Client: The target is a DUF6916 domain-containing protein from Bacteroidota, possibly just one domain of it: MDITLLSADNFNSLLNAVFTIKFSEEIQLDAELISVTEFNSYSPLQRTPFSLVFRTQQKNEYYQQGIFTVIHPEEGNLELFLTPLGFDEAGMKYEAVFS

The starting antibody Fv, numbered sequentially along each chain, is: VH: QVQLQQSDAELVKPGASVKISCKASGYDFTRYAMHWVKQKPEQGLEWIGYIIPFYGAAKYNEKFKGKATLTADKSSSTAYMQLNSLTSEDSAVYFCKMGSAYYWGQGTTLTVSS VL: DIVMTQSQKFMSTSLGNRVSVTCKASQNIGIMLAWFQQKPGQSPKTLIYSASTRFSGVPDRFTGSGSGTDFTLTINNVQSEDLAEYFCQQDYNTPYTFGGGTKLEIK

Predicted structure:
């Protein structure tokens, strides 16, 4: 899937839906989409930049930034650069930025 | 085993440009950002930016915008940093680093001298 | 920018002792902190990431602790090969800033 064609609207209806993040061939974790945020900044693409935050149920470990497969319930697999943001009470948060 | 092999030391004149390479092996080059770090003996370590080889997209420390340009060649598993308009303040050791905190290259010493 | 402060620039200890290197962030960074070791004439090596997770191959006498703004690298049973400079770095928000370093000497 070409991520340059996606916008925040592609994800707004999926807020709180469960995605799957494949961190390795052996490790796949469920992750809730907990936010979709547009921001007012320059983008070389013809879309408003936005970010997604996914939350796994990890409590005492996490994976460092990298390209991971995020399995979209409807759009198929996405190769996203995820950056860990830290734990909250429910798990580890990861951010994908679409600029 | 992961290995980051950087290009050899450079001695260059002020005003020139240099391109430092970092060849990766032992992992999937496209899956991790390649970070670049500057070290001067008395000024410590400074984060320059990273390149995401999968996208070809880079993120920069604002201090280094215009000074550094980060690129990657997926076919050779090699990241590059070009430094422009060199001055003596650019004399330093430059490291590539896999991800935010995994493996470091051996360093490339840049000396800018007339 | 997040300022990372290592207030002790130099520390001296004896073999077998326990030492603690501290790092303070100018704002809450959760656990998004790494520790690196740089021996004289060498490149840095990763010791700890995520505040407390040892990187592959790192001896268990190195431990990291803390969260929020205050972080500690503890070296138990100091060995002669631990002569090095130790840096923290936050990876919470760009620019990913480093602490100023702490040089550990073995007397």
């Amino acid at each position: 899937m070409d991520i340059t064609l996606l916008s925040a609207d592609n994800f707004n209806s999926l807020l709180n839906a469960v995605f799957t993040i494949k961190f390795s061939e052996e490790i796949q974790l469920d992750a809730e989409l907990i936010s979709v945020t547009e921001f007012n900044s320059y983008s070389p693409l013809q879309r408003t930049p936005f970010s997604l935050v996914f939350r796994t149920q990890q409590k005492n470990e996490y994976y460092q930034q990298g390209i991971f497969t995020v399995i979209h319930p409807e759009e198929g697999n996405l190769e996203l650069f995820l950056t860990p943001l830290g734990f909250d009470e429910a798990g580890m948060k990861y951010e994908a930025v679409f600029s | 085993q992961v290995q980051l092999q950087q290009s050899d030391a450079e001695l260059v004149k002020p005003g020139a440009s240099v391109k430092i390479s970092c060849k990766a092996s032992g992992y999937d080059f496209t899956r991790y950002a390649m970070h670049w770090v500057k070290q001067k003996p008395e000024q410590g370590l400074e984060w320059i930016g990273y390149i995401i080889p999968f996208y070809g997209a880079a993120k920069y420390n604002e201090k280094f915008k215009g000074k550094a340009t980060l690129t990657a060649d997926k076919s050779s598993s090699t990241a590059y940093m070009q430094l422009n308009s060199l001055t003596s303040e650019d004399s330093a050791v430059y490291f590539c680093k896999m991800g935010s905190a995994y493996y470091w290259g051996q360093g490339t010493t840049l000396t800018v001298s007339s | 920018d997040i300022v990372m402060t290592q207030s002790q620039k130099f520390m001296s200890t004896s073999l077998g002792n326990r030492v603690s290197v501290t790092c303070k962030a100018s704002q809450n960074i959760g656990i998004m902190l790494a520790w690196f070791q740089q021996k004289p004439g060498q490149s840095p090596k990763t010791l700890i990431y995520s505040a407390s997770t040892r990187f592959s191959g790192v001896p268990d006498r190195f431990t990291g602790s803390g969260s929020g703004t205050d972080f500690t690298l503890t070296i138990n049973n100091v060995q002669s090969e631990d002569l090095a400079e130790y840096f923290c770095q936050q990876d919470y928000n760009t620019p990913y800033t480093f602490g100023g370093g702490t040089k550990l000497e073995i007397k």

Consultant: Every structure and binding effect here is a computed prediction, with no measurement behind it.

Client: What about swapping heavy Y to N at position 32 and Y to V at position 55? Y32 grazes target Q65. Y55, in CDR-H2, lies against target I3, I67 and F81 and hydrogen-bonds to the E79 and F81 backbone.

Consultant: This mutant is predicted to bind far worse, with no reliable pose. Losing the well-connected Y55 is the likelier cause, though the pair can't be separated here.

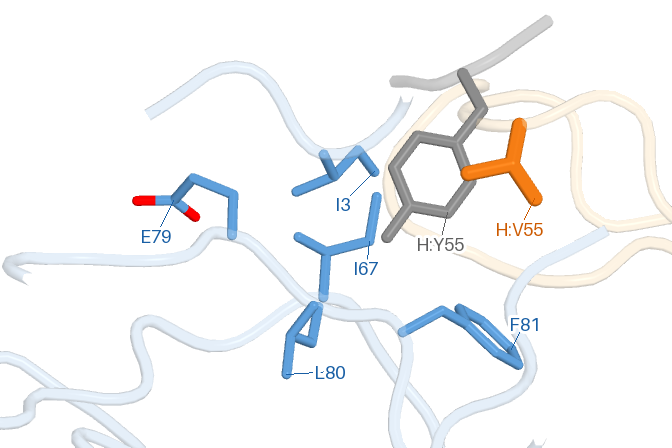
Heavy Y to V at position 55 near target I3, I67, E79 and F81, with the old side chain gray, the new one orange and the target blue. Dashes in these pictures mark polar contacts in a single prediction; the text goes by what most predictions agree on, which may be fewer bonds.

Client: And heavy Y to F at position 50? That tyrosine rests on target F81.

Consultant: The swap is expected to reduce affinity, and the model can't place the binder confidently. Only the hydroxyl is removed, so it may matter, although it shows no hydrogen bond to the target.

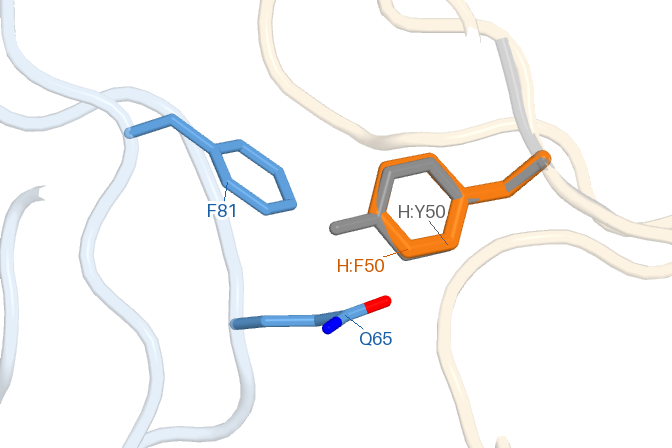
Heavy Y to F at position 50, overlaid on the earlier pose, with target Q65 and F81.

Client: Take heavy S to D at position 100 with light S to Q at position 50. S100, in CDR-H3, hydrogen-bonds to target Q64 and touches Q65. S50, in CDR-L2, touches and hydrogen-bonds to target Y62.

Consultant: Together they are predicted to stabilize the complex, making this the running best. D100 packs against both glutamines, bonding to Q64 through its own backbone and also to Q65. Light Q50 stays against Y62 and bonds to its backbone, while light Y49 loses Q64. A better polar fit to this loop is plausible, but neither swap earns the credit alone.

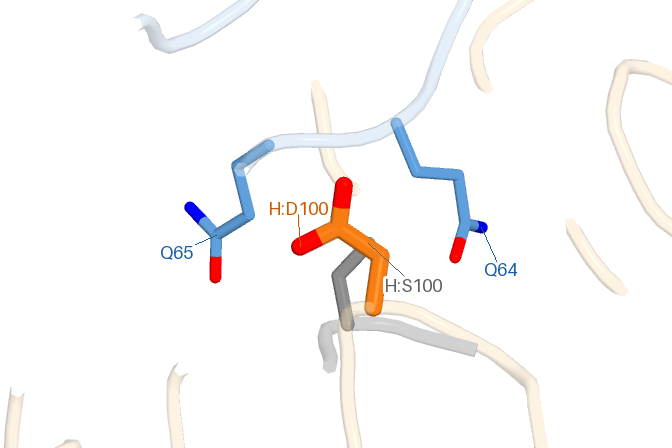
Heavy S to D at position 100, beside target Q64 and Q65.

Client: From there, what does heavy D to T at position 100 do to that grip on target Q64 and Q65?

Consultant: Predicted affinity is about unchanged, so D stays. T100 bonds to Q64 and packs on Q65, heavy Y55 picks up target L80, and light D91 bonds to target Y62. A negative charge appears dispensable here.

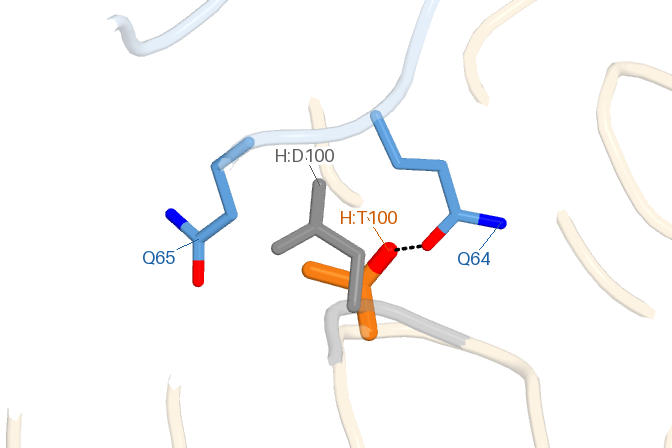
Heavy D to T at position 100, with target Q64 and Q65.

Client: In light CDR-L3, consider Y to A at position 92 and Y to L at position 96. Y92 just brushes target L85, and Y96 brushes Q65 and T83.

Consultant: They are predicted to destabilize the complex greatly, leaving no dependable pose. Such faint contacts don't explain it; perhaps one or both rings support the binder's own loops.

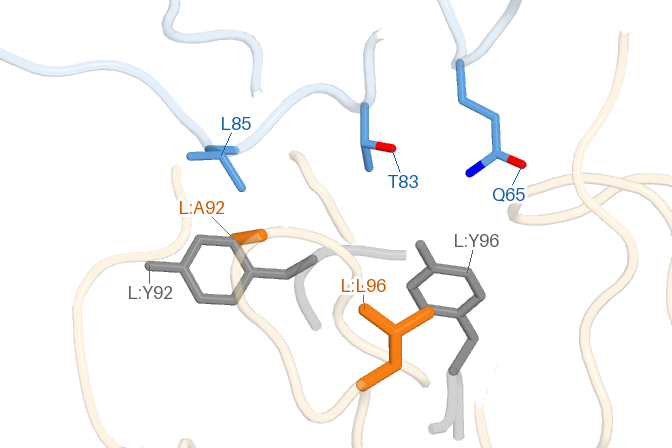
Light Y to A at position 92 and Y to L at position 96, near target Q65, T83 and L85.

Client: Suppose heavy Y goes to W at position 50, where it meets target F81.

Consultant: That mutant is predicted to bind worse. W50 still packs on F81, so the contacts offer no explanation. With F also falling short, the site may need tyrosine's particular size and hydroxyl.

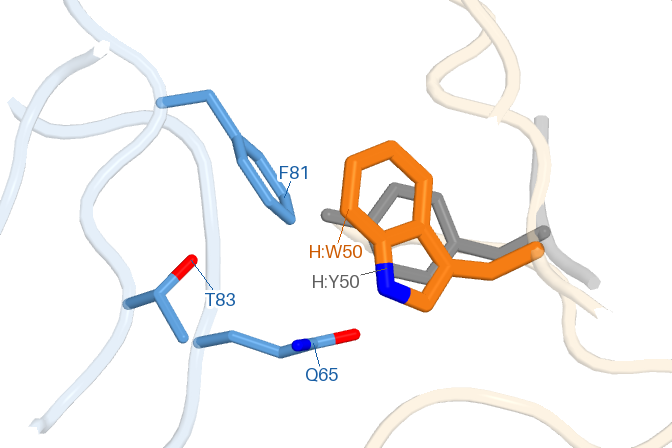
Heavy Y to W at position 50, with target Q65, F81 and T83.

Client: What about heavy Y to V at position 55 alone? The tyrosine covers target I3, I67 and F81 and bonds to the E79 and F81 backbone.

Consultant: Expect reduced affinity. V55 only skims I3, although light Y49 regains target Q64. Valine presumably can't span the hydrophobic patch, and it has no hydroxyl to offer the strand's backbone.

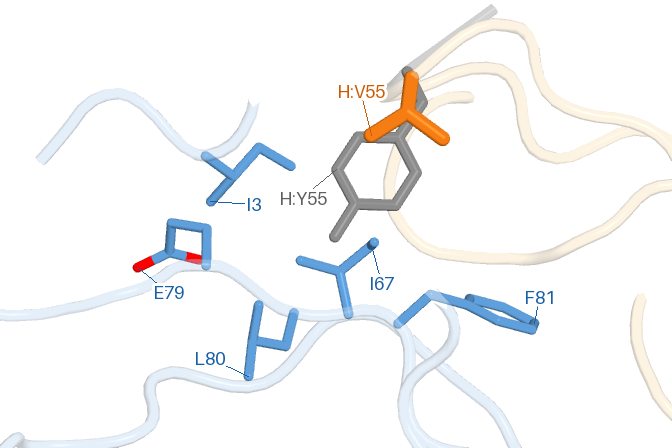
Heavy Y to V at position 55, facing target I3, I67, E79, L80 and F81.

Client: How about heavy R to N at position 31 with light Y to G at position 92? R31, in CDR-H1, packs on target I67, bonds to its backbone and forms a salt bridge with E79. Y92 grazes target L85.

Consultant: A large loss of affinity is predicted. N31 only brushes target G66, I67 and F81, and G92 brushes P84 through G86. Heavy Y55 loses I67 and its E79 bond, and light I31 loses F87. New contacts, including heavy A58 bonding to target S99 and heavy K59 pairing with target E95, don't compensate. The binder seems to shift, and either swap could be responsible.

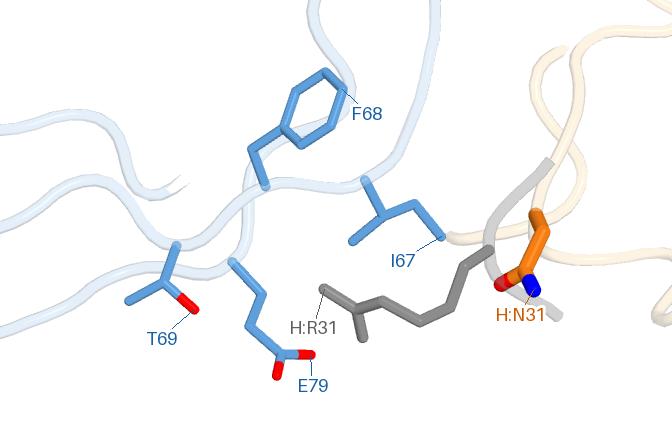
Heavy R to N at position 31, near target I67, F68, T69 and E79.

Client: And heavy D to E at position 100? The aspartate touches and bonds to target Q64 and Q65.

Consultant: This is expected to enhance affinity, and it becomes the running best. E100 still packs on both glutamines but now bonds to the Q65 backbone. The charge is the same, so the extra reach probably helps.

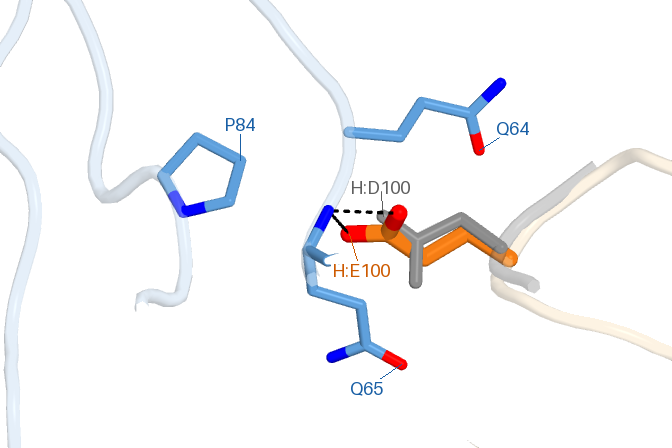
Heavy D to E at position 100, with target Q64, Q65 and P84.

Client: Consider heavy R to D at position 31 and Y to P at position 55. R31 holds target I67 and E79, while Y55 contacts I3, I67, E79 and F81.

Consultant: The complex is predicted to be much less stable, and no convincing pose emerges. Aspartate could repel E79, and proline removes the ring and hydroxyl while possibly distorting CDR-H2. Their shares are unknown.

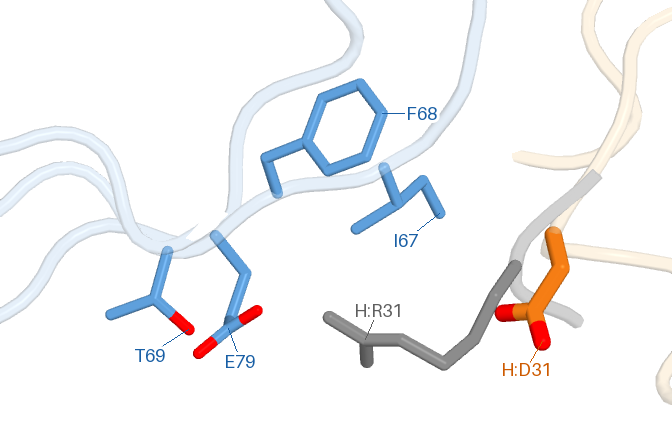
Heavy R to D at position 31, beside target I67, F68, T69 and E79.

Client: What if heavy Y goes to W at position 55 and E to A at position 100? Y55 sits on the target patch around F81, and E100 against Q64 and Q65.

Consultant: The mutant is predicted to bind much worse, and its placement is uncertain. Tryptophan may not reproduce tyrosine's backbone bonds, and alanine's side chain can't bond to Q65. Either could account for it.

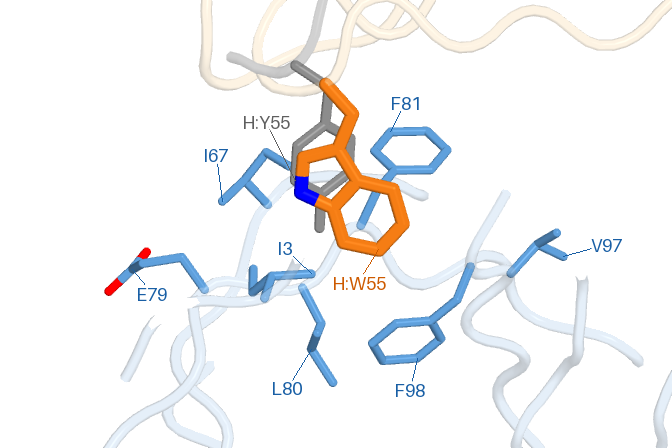
Heavy Y to W at position 55, with target I3, I67, E79, F81, V97 and F98.

Client: Take heavy T to V at position 30 and light I to V at position 31. T30 skims target I67, and I31, in CDR-L1, packs against target Y62 and F87.

Consultant: These are expected to reduce affinity. Heavy V30 still skims I67, while light V31 hardly reaches either ring. That thinner packing is the visible change, though the lost threonine hydroxyl could contribute.

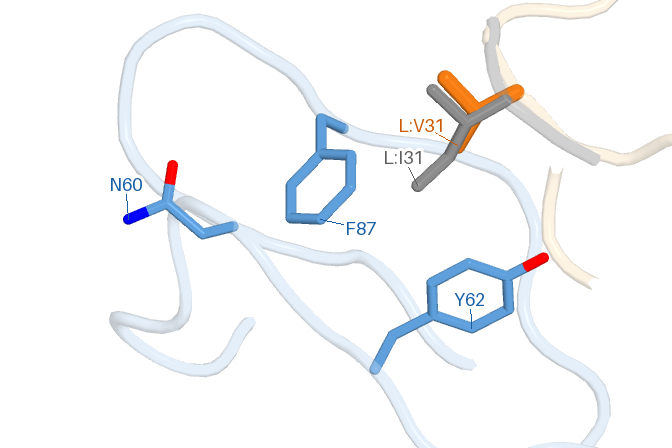
Light I to V at position 31, near target N60, Y62 and F87.

Client: And heavy G to N at position 99? This CDR-H3 glycine has no consistent target contact.

Consultant: It is predicted to bind better and takes over as the running best. N99 packs on target Q65 and bonds to its backbone. Light Y49 now touches target Q64 and light Q50 bonds to it, while heavy A101 loses its backbone bond there. The amide likely fills unused space with a suitable polar partner.

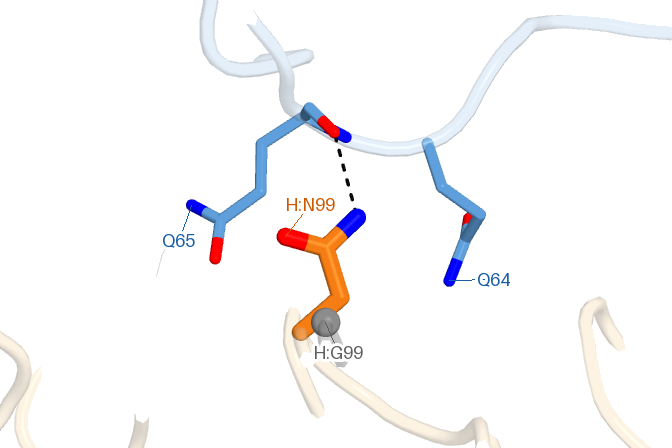
Heavy G to N at position 99, beside target Q64 and Q65.

Client: What about heavy I to F at position 52 with E to Y at position 100? I52 rests on target F81. E100 packs on Q64 and Q65 and bonds to the Q65 backbone.

Consultant: The pair is predicted to destabilize the complex severely, with no trustworthy pose. Either new ring might crowd the interface.

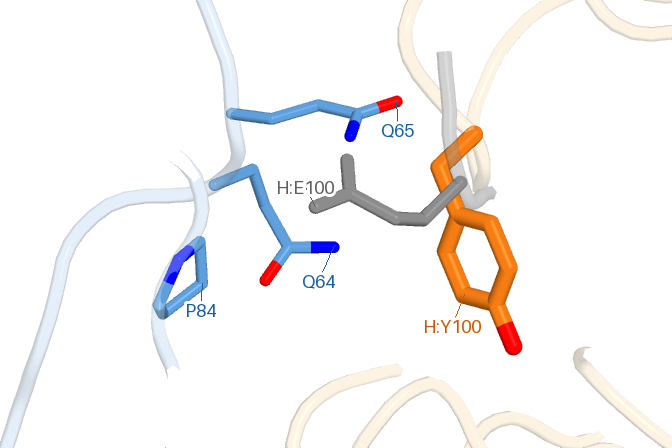
Heavy E to Y at position 100, overlaid on the earlier pose, with target Q64, Q65 and P84.

Client: Suppose heavy Y goes to L at position 55, and light Y to N at position 49. Y55 now packs on target L80 alongside its other contacts, and the framework residue Y49 leans on target Q64.

Consultant: Predicted binding is worse. L55 merely grazes I3 and F81, N49 hardly meets Q64, and light Q50 loses its Q64 bond. Both swaps thin the interface; as with valine, hydrophobicity alone seems insufficient at heavy 55.

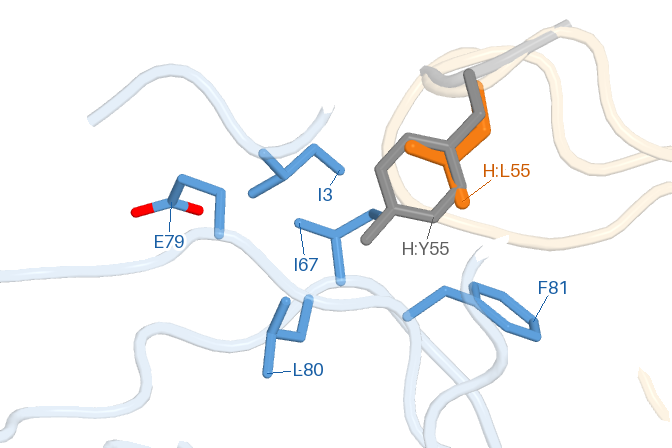
Heavy Y to L at position 55, with target I3, I67, E79, L80 and F81.

Client: And heavy E to Y at position 100 by itself, where the glutamate holds target Q64 and Q65?

Consultant: That is expected to reduce affinity sharply. Y100 packs on target Q64 and F68, heavy Y32 picks up G66 and F68, and heavy Y50 meets Q65. However, heavy N99 loses Q65 entirely and heavy Y55 loses L80. The bulky ring apparently disrupts the fit around Q65.

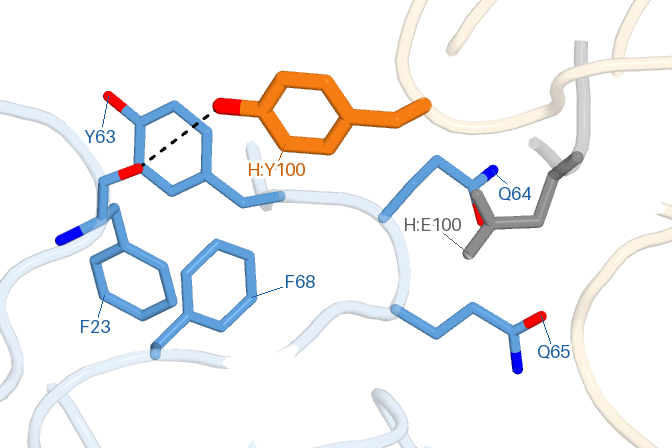
Heavy E to Y at position 100, with the old binder overlaid on the new pose, near target F23, Y63, Q64, Q65 and F68.

Client: Which design comes out best overall?

Consultant: The one with heavy G to N at position 99, heavy S to E at position 100 and light S to Q at position 50. It is predicted to bind far better than the start, with a confidently modelled interface: VH: QVQLQQSDAELVKPGASVKISCKASGYDFTRYAMHWVKQKPEQGLEWIGYIIPFYGAAKYNEKFKGKATLTADKSSSTAYMQLNSLTSEDSAVYFCKMNEAYYWGQGTTLTVSS VL: DIVMTQSQKFMSTSLGNRVSVTCKASQNIGIMLAWFQQKPGQSPKTLIYQASTRFSGVPDRFTGSGSGTDFTLTINNVQSEDLAEYFCQQDYNTPYTFGGGTKLEIK

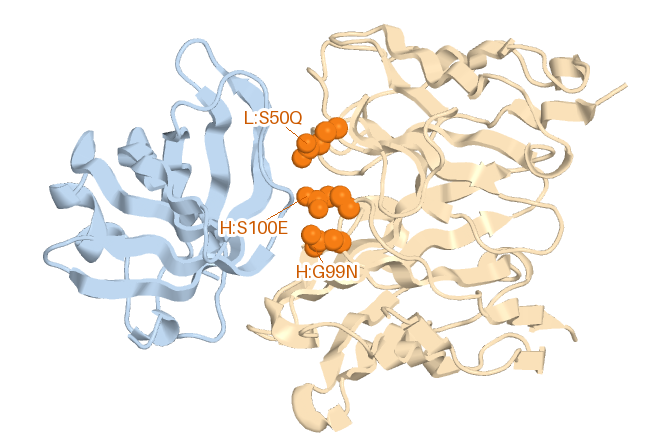
The whole final complex, with the target pale blue, the binder pale orange and the changed side chains as orange spheres.

Client: So what does this target want from a binder?

Consultant: Along the target loop from Y62 to Q65, the predictions favor polar side chains that reach the backbone: heavy N99, heavy E100 and light Q50, the last tested only in a pair. Heavy H35 also bonds to Q65.

On the target strands around I67 and F81, they favor tyrosine at heavy 55 for packing and backbone bonds, and at heavy 50 over F or W. Heavy R31 pairs with target E79, and light I31 packs on target Y62 and F87; both look worth keeping, though neither was changed alone.

They argue against a bulky ring at heavy 100 and an aliphatic replacement at heavy 55. On evidence from paired swaps only, they also discourage removing the CDR-L3 tyrosines, however little those touch the target.